# Fitting a minibinder to the surface of MsrA

A surface rich in polar and charged side chains is already well served by water, and any partner must repay the cost of displacing it. The site considered here, on the peptide methionine sulfoxide reductase MsrA, posed this problem with a short helical stretch and nearby loops that offered only scattered nonpolar groups.

Target sequence: MENIKEIYLAGGCFWGVEKFFKMAPGVIETTVGYANGQTLDTNYQILKMTDHAETVHIKYDSSVISLDKLLTYYFSIIDPTSVDRQGLDVGRQYRTGIYYVDESDLNIIKLKVENEQTKYSKDIQVEIKPLKHYILAEDYHQDYLGKNPTGYCHIDLDSAKKIFYTK

Starting sequence of the 73-residue minibinder: QFYFKDDDTDSIIDLAKQYKDEVENGKPVNLSAWRAMLRFAKAYIKYLEPGSATRKQLEPIYAEQERLFKSLQ

This is the structural model for those sequences.
């Protein structure tokens, strides 16, 4: 579809990040997987050894939500100055990143991160890189918090989802 | 750079068993993932306290894995 765009967002444990974005207006489809590591193949057991980031693949309707707005939501749920961790989850697999497939998105992403930097005295550590590869995670990881509502989540989803209802 | 956790010992042992089983039974083996595991395990063993029980457990497992991996090159 002409208005359907995609972006890949790493923001810590992908269970919580996926659940958050599934609630966002304009998001059409999500999957979870492993991106931008040292090998073209990996899985949950070995991803820290292959240096992949836990990542959410997002397809969104650009006539409903802009990339800039989607990234406003992204920055609302991450600590963008942390290195290789989010909340209690420590490791390179929990690093933050914005991985694009459409080269025209790069300038939008750079400007967004530059503006976000003005809110922080420490340097933003969010990677801005093209998507090199994405390995779909095992089926039991997909929509994990939809299937398991009381499962682990590093994000306070009840608080975070309020951003979708504010003007 | 690698971040090590206590459960990394069990992860290495489980993967070593898996790769050995795959070779011995003629199953497909992912050599790039195996190489990544070997690189990680070597670093983890060096991180562990010399003479520790965990290091003593892992050293022969690593040596066997390295020999087996090399035999496929």
């Amino acid at each position: 579809m002409e208005n359907i765009k995609e972006i890949y967002l790493a923001g810590g444990c992908f269970w919580g990040v996926e659940k958050f974005f599934k609630m966002a207006p304009g998001v059409i489809e999500t999957t979870v997987g492993y991106a931008n590591g040292q090998t073209l193949d990996t899985n949950y057991q070995i991803l820290k050894m292959t240096d992949h980031a836990e990542t959410v693949h997002i397809k969104y309707d650009s006539s409903v939500i802009s990339l800039d707005k989607l990234l406003t939501y992204y920055f609302s749920i991450i600590d963008p100055t942390s290195v290789d961790r989010q909340g209690l989850d420590v490791g390179r697999q929990y690093r933050t990143g914005i991985y694009y497939v459409d080269e025209s998105d790069l300038n939008i992403i750079k400007l967004k991160v530059e503006n976000e930097q003005t809110k922080y005295s420490k340097d933003i550590q969010v990677e801005i890189k093209p998507l090199k590869h994405y390995i779909l995670a095992e089926d039991y990881h997909q929509d994990y918090l939809g299937k398991n509502p009381t499962g682990y989540c590093h994000i306070d989803l009840d608080s975070a989802k309020k951003i979708f209802y504010t003007k | 750079q690698f971040y090590f956790k206590d459960d990394d010992t069990d992860s290495i042992i489980d993967l070593a068993k898996q790769y050995k089983d795959e070779v011995e039974n003629g199953k497909p083996v992912n050599l790039s993932a195996w190489r990544a595991m070997l690189r990680f395990a070597k670093a983890y063993i060096k991180y562990l306290e010399p003479g520790s029980a965990t290091r003593k457990q892992l050293e022969p497992i690593y040596a066997e894995q390295e020999r087996l991996f090399k035999s496929l090159q």

All structures and changes in binding were computed, not measured, and reflect how a structure prediction model rated each interface. Each mutant was compared with the working design, meaning the best so far, which was initially the starting sequence.

## The binder's N-terminal loop and helices

The first mutant combined D8→Y in the binder's helix 1 with N30→H in a loop, and predicted affinity decreased. Both mutations replaced small polar side chains with rings. Neither this mutant nor the starting design could be placed reliably on MsrA, so no contact explained the difference.

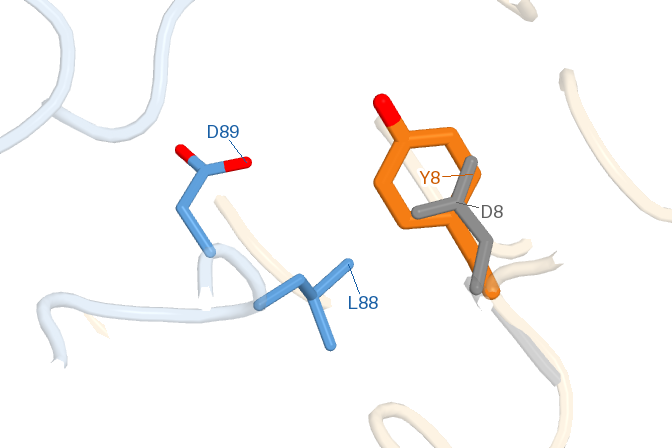
Binder D8→Y near target L88 and D89, with the old binder overlaid on the new pose, the old side chain gray, the new one orange and target residues blue. Only one of the repeated predictions is pictured each time, with dashes for its possible hydrogen bonds; the text counts only contacts that most of the models share.

Pairing S11→Y in helix 1 with S32→L in helix 2 also ranked lower. The larger side chains offered more surface for burial than the serines had, but no definite binding arrangement emerged.

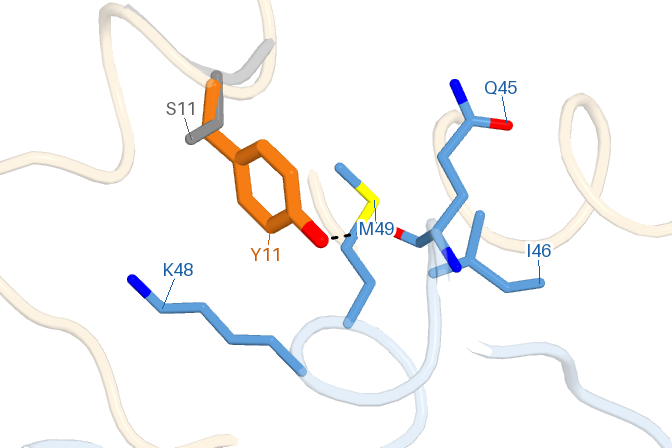
Overlay of binder S11→Y near target Q45, I46, K48 and M49.

K5→Q in the N-terminal loop, with S11→M and L15→H in helix 1, was predicted to weaken binding. The mutant lost a positive charge and shifted hydrophobic character one turn along the helix, and its position on the target remained uncertain.

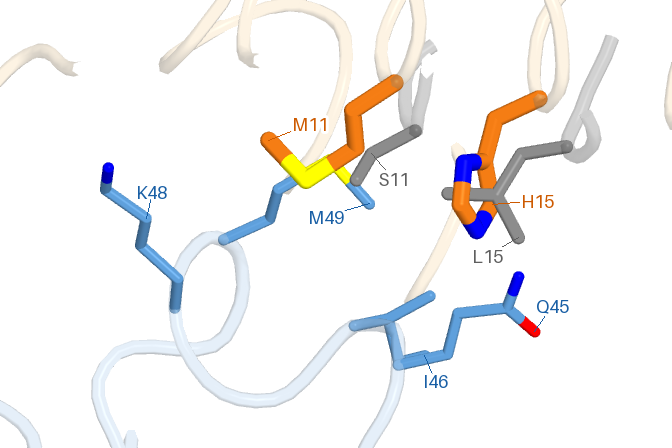
Binder L15→H and S11→M near target Q45, I46, K48 and M49.

With K5→H, L15→E and A36→S together, predicted affinity was lower. Helices 1 and 2 each became more polar, although there were no dependable contacts to show which mutation mattered.

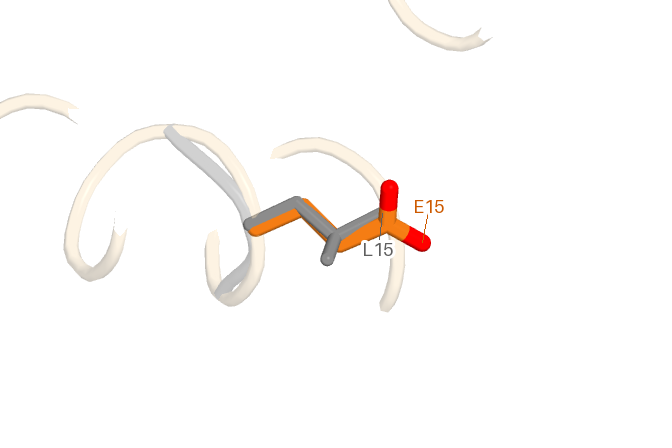
Overlay of binder L15→E, with no target residue close enough to draw.

The single loop mutation Y3→N ranked lower. Asparagine kept the ability to form hydrogen bonds, so the missing aromatic ring was a possible cause, but the docking was too uncertain to confirm it.

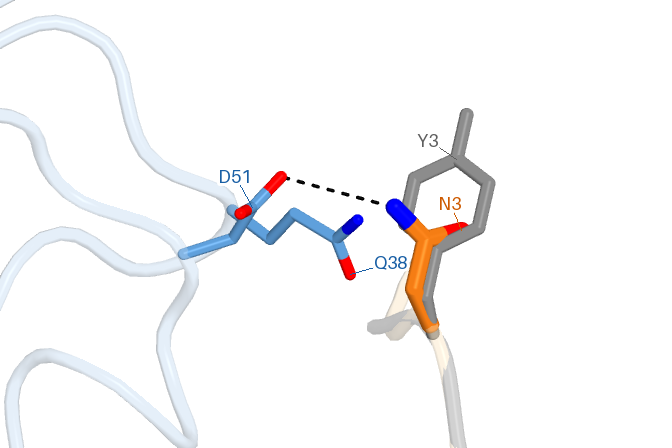
Overlay of binder Y3→N near target Q38 and D51.

Y3→E likewise decreased predicted affinity, again without a settled pose. That both a neutral and an acidic replacement fell short suggested that tyrosine's size or aromatic surface was useful.

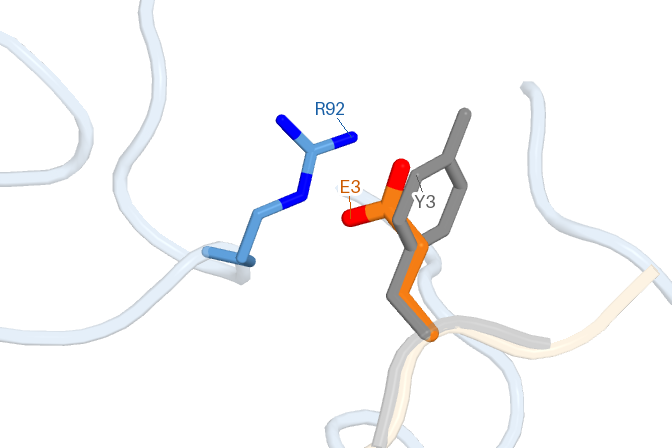
Overlay of binder Y3→E near target R92.

When A36→S and F40→N were combined, the modelled interface deteriorated. These positions lay a turn apart on helix 2, so the pair may have eroded a nonpolar face, though no reliable contacts supported that reading.

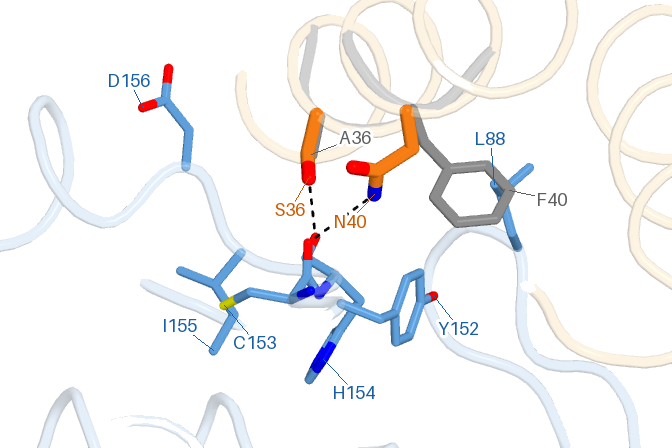
Overlay of binder F40→N and A36→S near target L88 and Y152 to D156.

K5→S in the loop with Q65→N in helix 3 left predicted affinity about the same. Here contacts could be assigned: binder S5 formed a hydrogen bond to target K48, while binder N65 had no consistent partner on MsrA. The hydrogen bond brought no net advantage, and the starting sequence remained the working design.

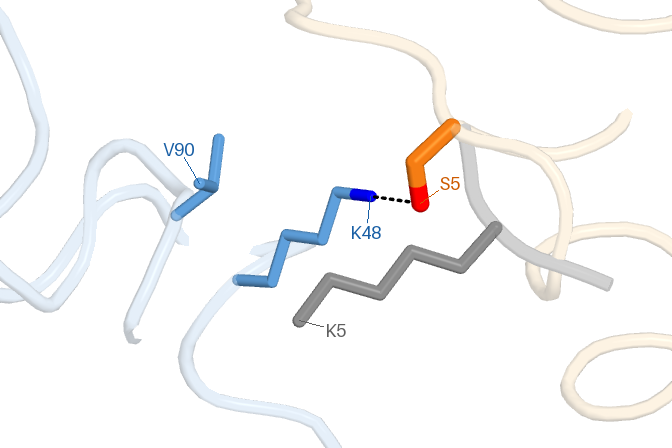
Binder K5→S near target K48 and V90.

## The N-terminus and the faces of helices 1 and 2

A mutant carrying F2→R and F40→M ranked lower. It exchanged a ring in the loop for a positive charge and a ring in helix 2 for a flexible thioether. Its placement was too ambiguous to separate the effects.

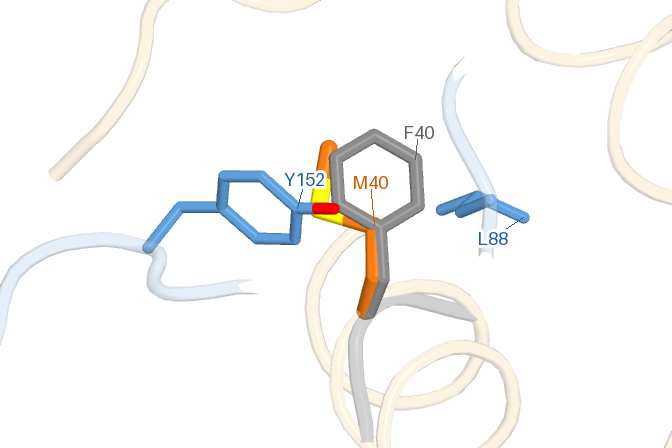
Overlay of binder F40→M near target L88 and Y152.

Q1→E, L15→K and A36→I were together predicted to weaken binding. Charged side chains appeared at the N-terminus and on helix 1, and a branched one on helix 2, without producing an interpretable interface.

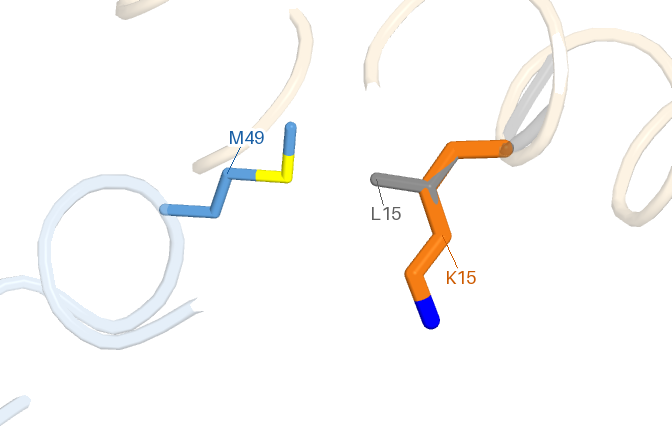
Overlay of binder L15→K near target M49.

On its own, L15→K also lowered predicted affinity. No trustworthy pose explained the result, but it was consistent with a preference for a nonpolar side chain at this point on helix 1.

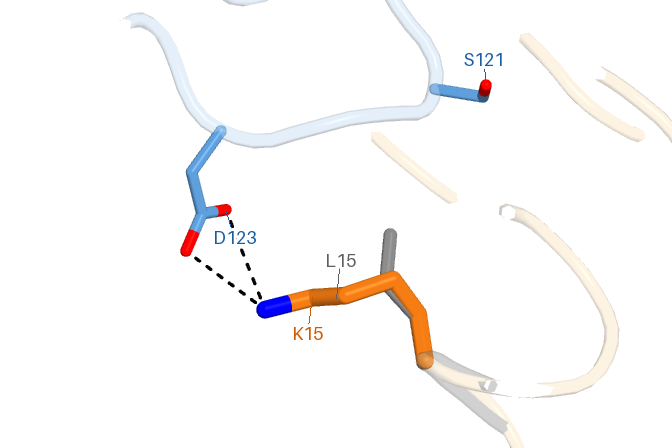
Overlay of binder L15→K near target S121 and D123.

After Q1→G and L15→P, predicted affinity decreased. Proline lacks the backbone hydrogen bond donor that a helix uses, so it may have disturbed helix 1 as well as removing leucine. The binding geometry stayed unresolved.

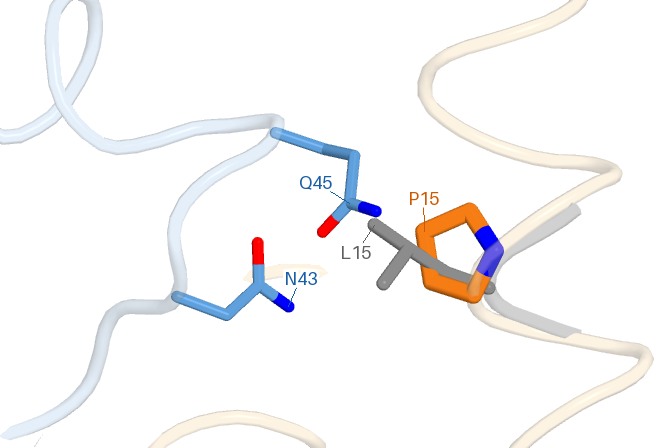
Overlay of binder L15→P near target N43 and Q45.

The combination of Y3→N, S11→L and A41→F ranked lower. Extra hydrophobic bulk on helices 1 and 2 did not make up for a loop mutation that had already been unfavorable alone, and the binder found no clear seat.

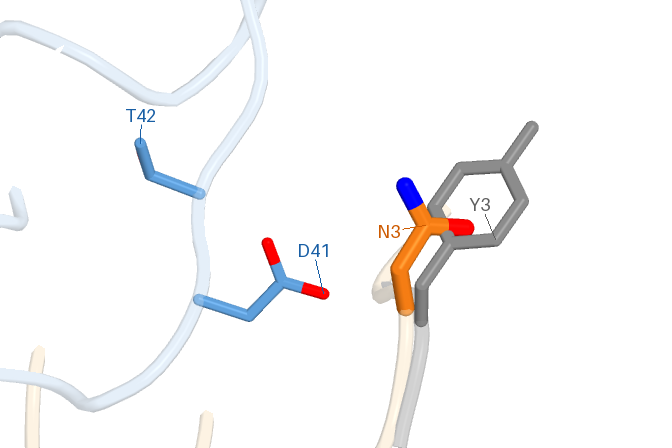
Overlay of binder Y3→N near target D41 and T42.

With D8→N, S11→R and F40→Y, the modelled interface deteriorated. Helix 1 became more positive and the ring on helix 2 gained a hydroxyl, but no firm contacts identified a cause. None of the mutations so far was carried forward.

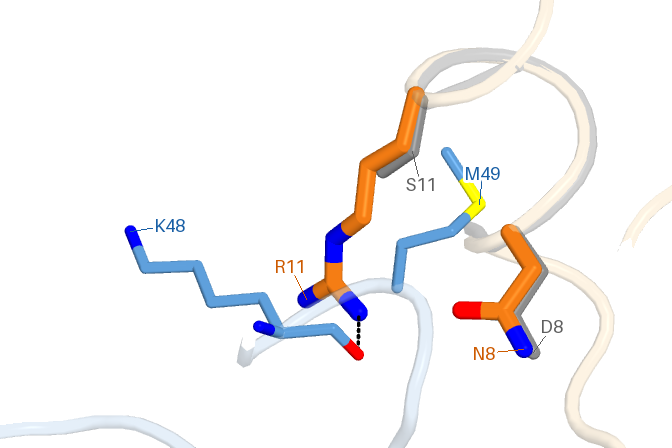
Overlay of binder S11→R and D8→N near target K48 and M49.

## Helix 2 and the N-terminal segment

A33→L, in helix 2, greatly increased predicted affinity. Whereas the alanine version had no well-defined position on MsrA, binder L33 lay against target T42 and I46. Leucine probably reached nonpolar surface on these residues that a methyl group could not, helping to fix the binder's orientation. This mutant became the working design.

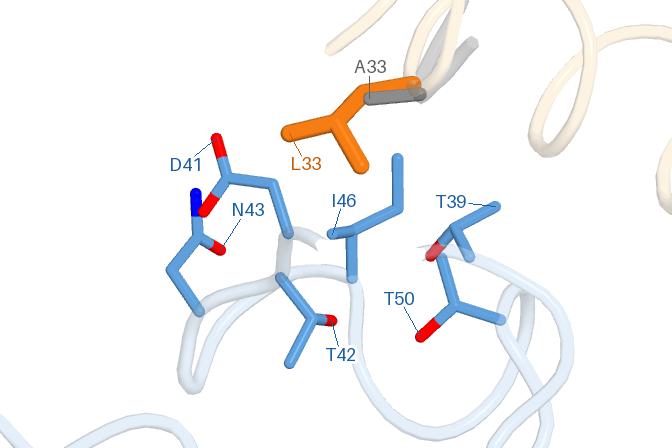
Binder A33→L among target T39, D41, T42, N43, I46 and T50.

Adding K5→T and S11→T was predicted to strengthen binding further. In the loop, binder K5 had donated a hydrogen bond to the backbone of target V90, whereas T5 only grazed target K48. On helix 1, the marginal contact of S11 with target M49 gave way to packing by T11, plausibly through its extra methyl group.

Elsewhere, binder Y3 gained a hydrogen bond to target D84, and binder L33 exchanged its contact with target T42 for one with T39. Better burial of M49 or removal of a like charge near K48 could each have helped, so neither mutation could be credited alone. Both were kept.

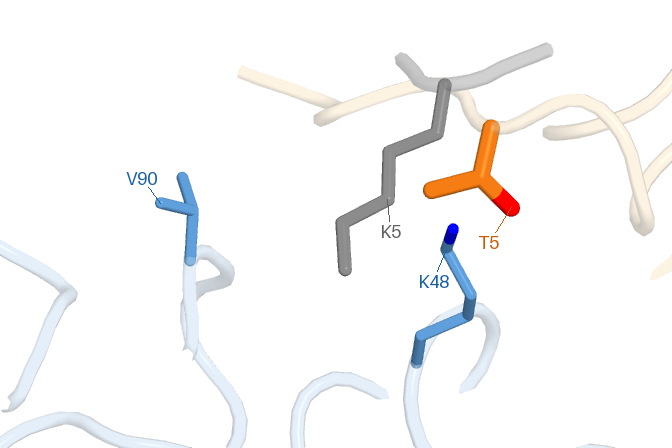
Binder K5→T near target K48 and V90.

L33→F ranked far lower than this working design. Leucine had rested on target T39 and I46, while phenylalanine met D41, T42 and I46. Binder T5 gained a hydrogen bond to target K48, but binder Y3 lost both its hydrogen bond and its packing with target D84, and binder N30 lost its hydrogen bond to target D41. These dispersed changes suggested that accommodating the rigid ring shifted the whole binder. Leucine was retained.

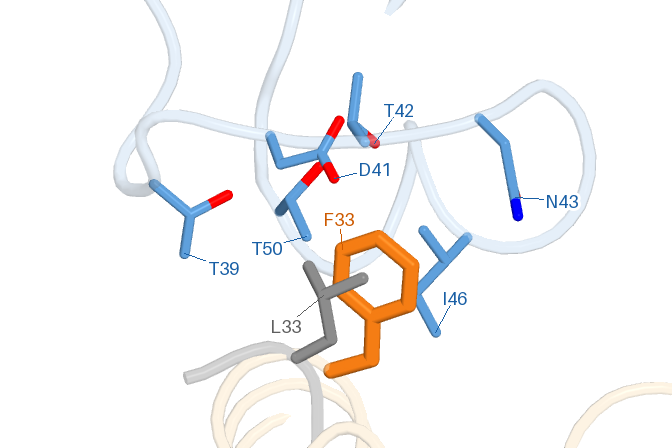
Binder L33→F among target T39, D41, T42, N43, I46 and T50.

With T5→D, L33→M and F69→Y together, the modelled interface improved. Binder D5 formed a salt bridge with target K48, which threonine had only brushed. Binder M33 traded leucine's contact with target T39 for D41 and T42 while keeping I46. Position 69, in helix 3, made no persistent contact with the target before or after.

Methionine thus touched the same residues as phenylalanine had, and the bond from binder N30 to target D41 was again lost, so neither feature alone seemed to explain the earlier fall. This time, however, binder Y3 kept its hold on target D84, perhaps because a flexible chain fitted without displacing the loop. The individual contributions were not isolated, and all three mutations entered the working design.

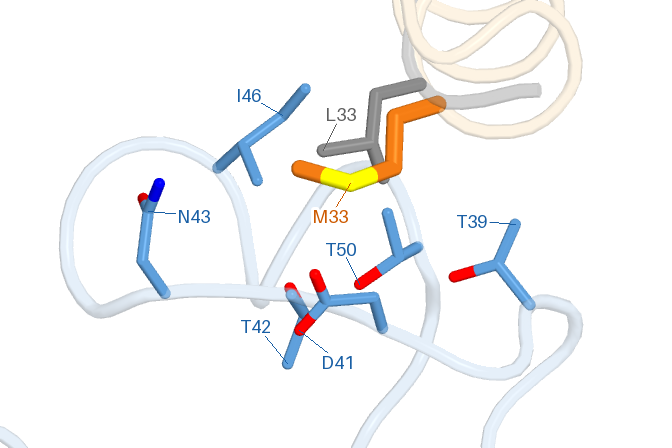
Binder L33→M among target T39, D41, T42, N43, I46 and T50.

A36→K with F40→L sharply decreased predicted affinity. Binder A36 had sat against target T50, and binder F40 against target K48 and M49, but the mutant could no longer be docked with confidence. A long, charged lysine may not have fitted where alanine did, or leucine may have covered too little of the surface beneath the ring. Neither mutation was kept.

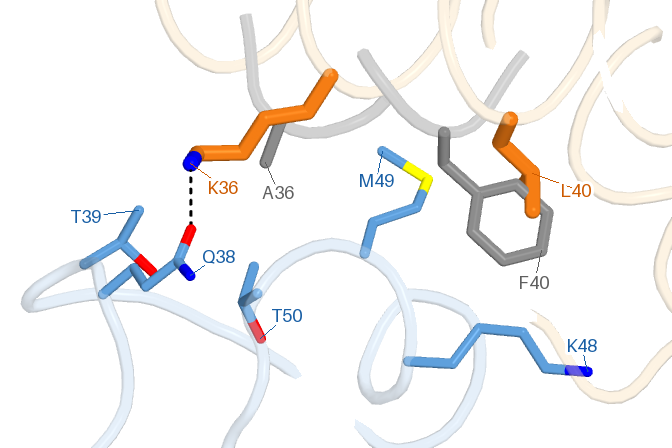
Binder A36→K and F40→L near target Q38, T39, K48, M49 and T50.

## The assembled interface

The best design carried K5→D, S11→T, A33→M and F69→Y relative to the start. It ranked far higher than the starting sequence, and its interface was predicted with confidence.

Final sequence: QFYFDDDDTDTIIDLAKQYKDEVENGKPVNLSMWRAMLRFAKAYIKYLEPGSATRKQLEPIYAEQERLYKSLQ

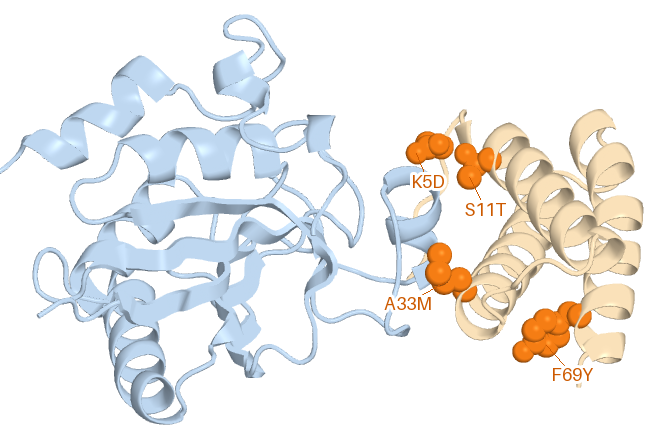
The whole final complex, with MsrA pale blue, the binder pale orange and side chains that differ from the start as orange spheres.

The predictions favored a binder that covered target I46 and M49 with nonpolar groups. Binder position 33 gave the clearest evidence, suiting a medium-sized, nonaromatic side chain such as leucine or methionine against I46. Around it, binder L15 lay on target Q45, I46 and M49, binder T11 and M37 on M49, and binder F40 across K48 and M49. The binder's small S32 and A36 fitted against target T39 and T50, respectively.

The favored polar arrangement placed binder D5 and D8 in salt bridges with target K48. Binder Y3 linked the helical stretch to the neighboring loops, with a backbone hydrogen bond to target K48, a hydrogen bond to D84, and packing against D84, V90, G91 and R92, a role suited to an aromatic side chain bearing a hydroxyl.

The predictions most strongly disfavored alanine or phenylalanine at binder position 33, and lysine at 36 combined with leucine at 40. They also argued against asparagine or glutamate at 3 and lysine at 15, although those were tested before the binder had a defined pose.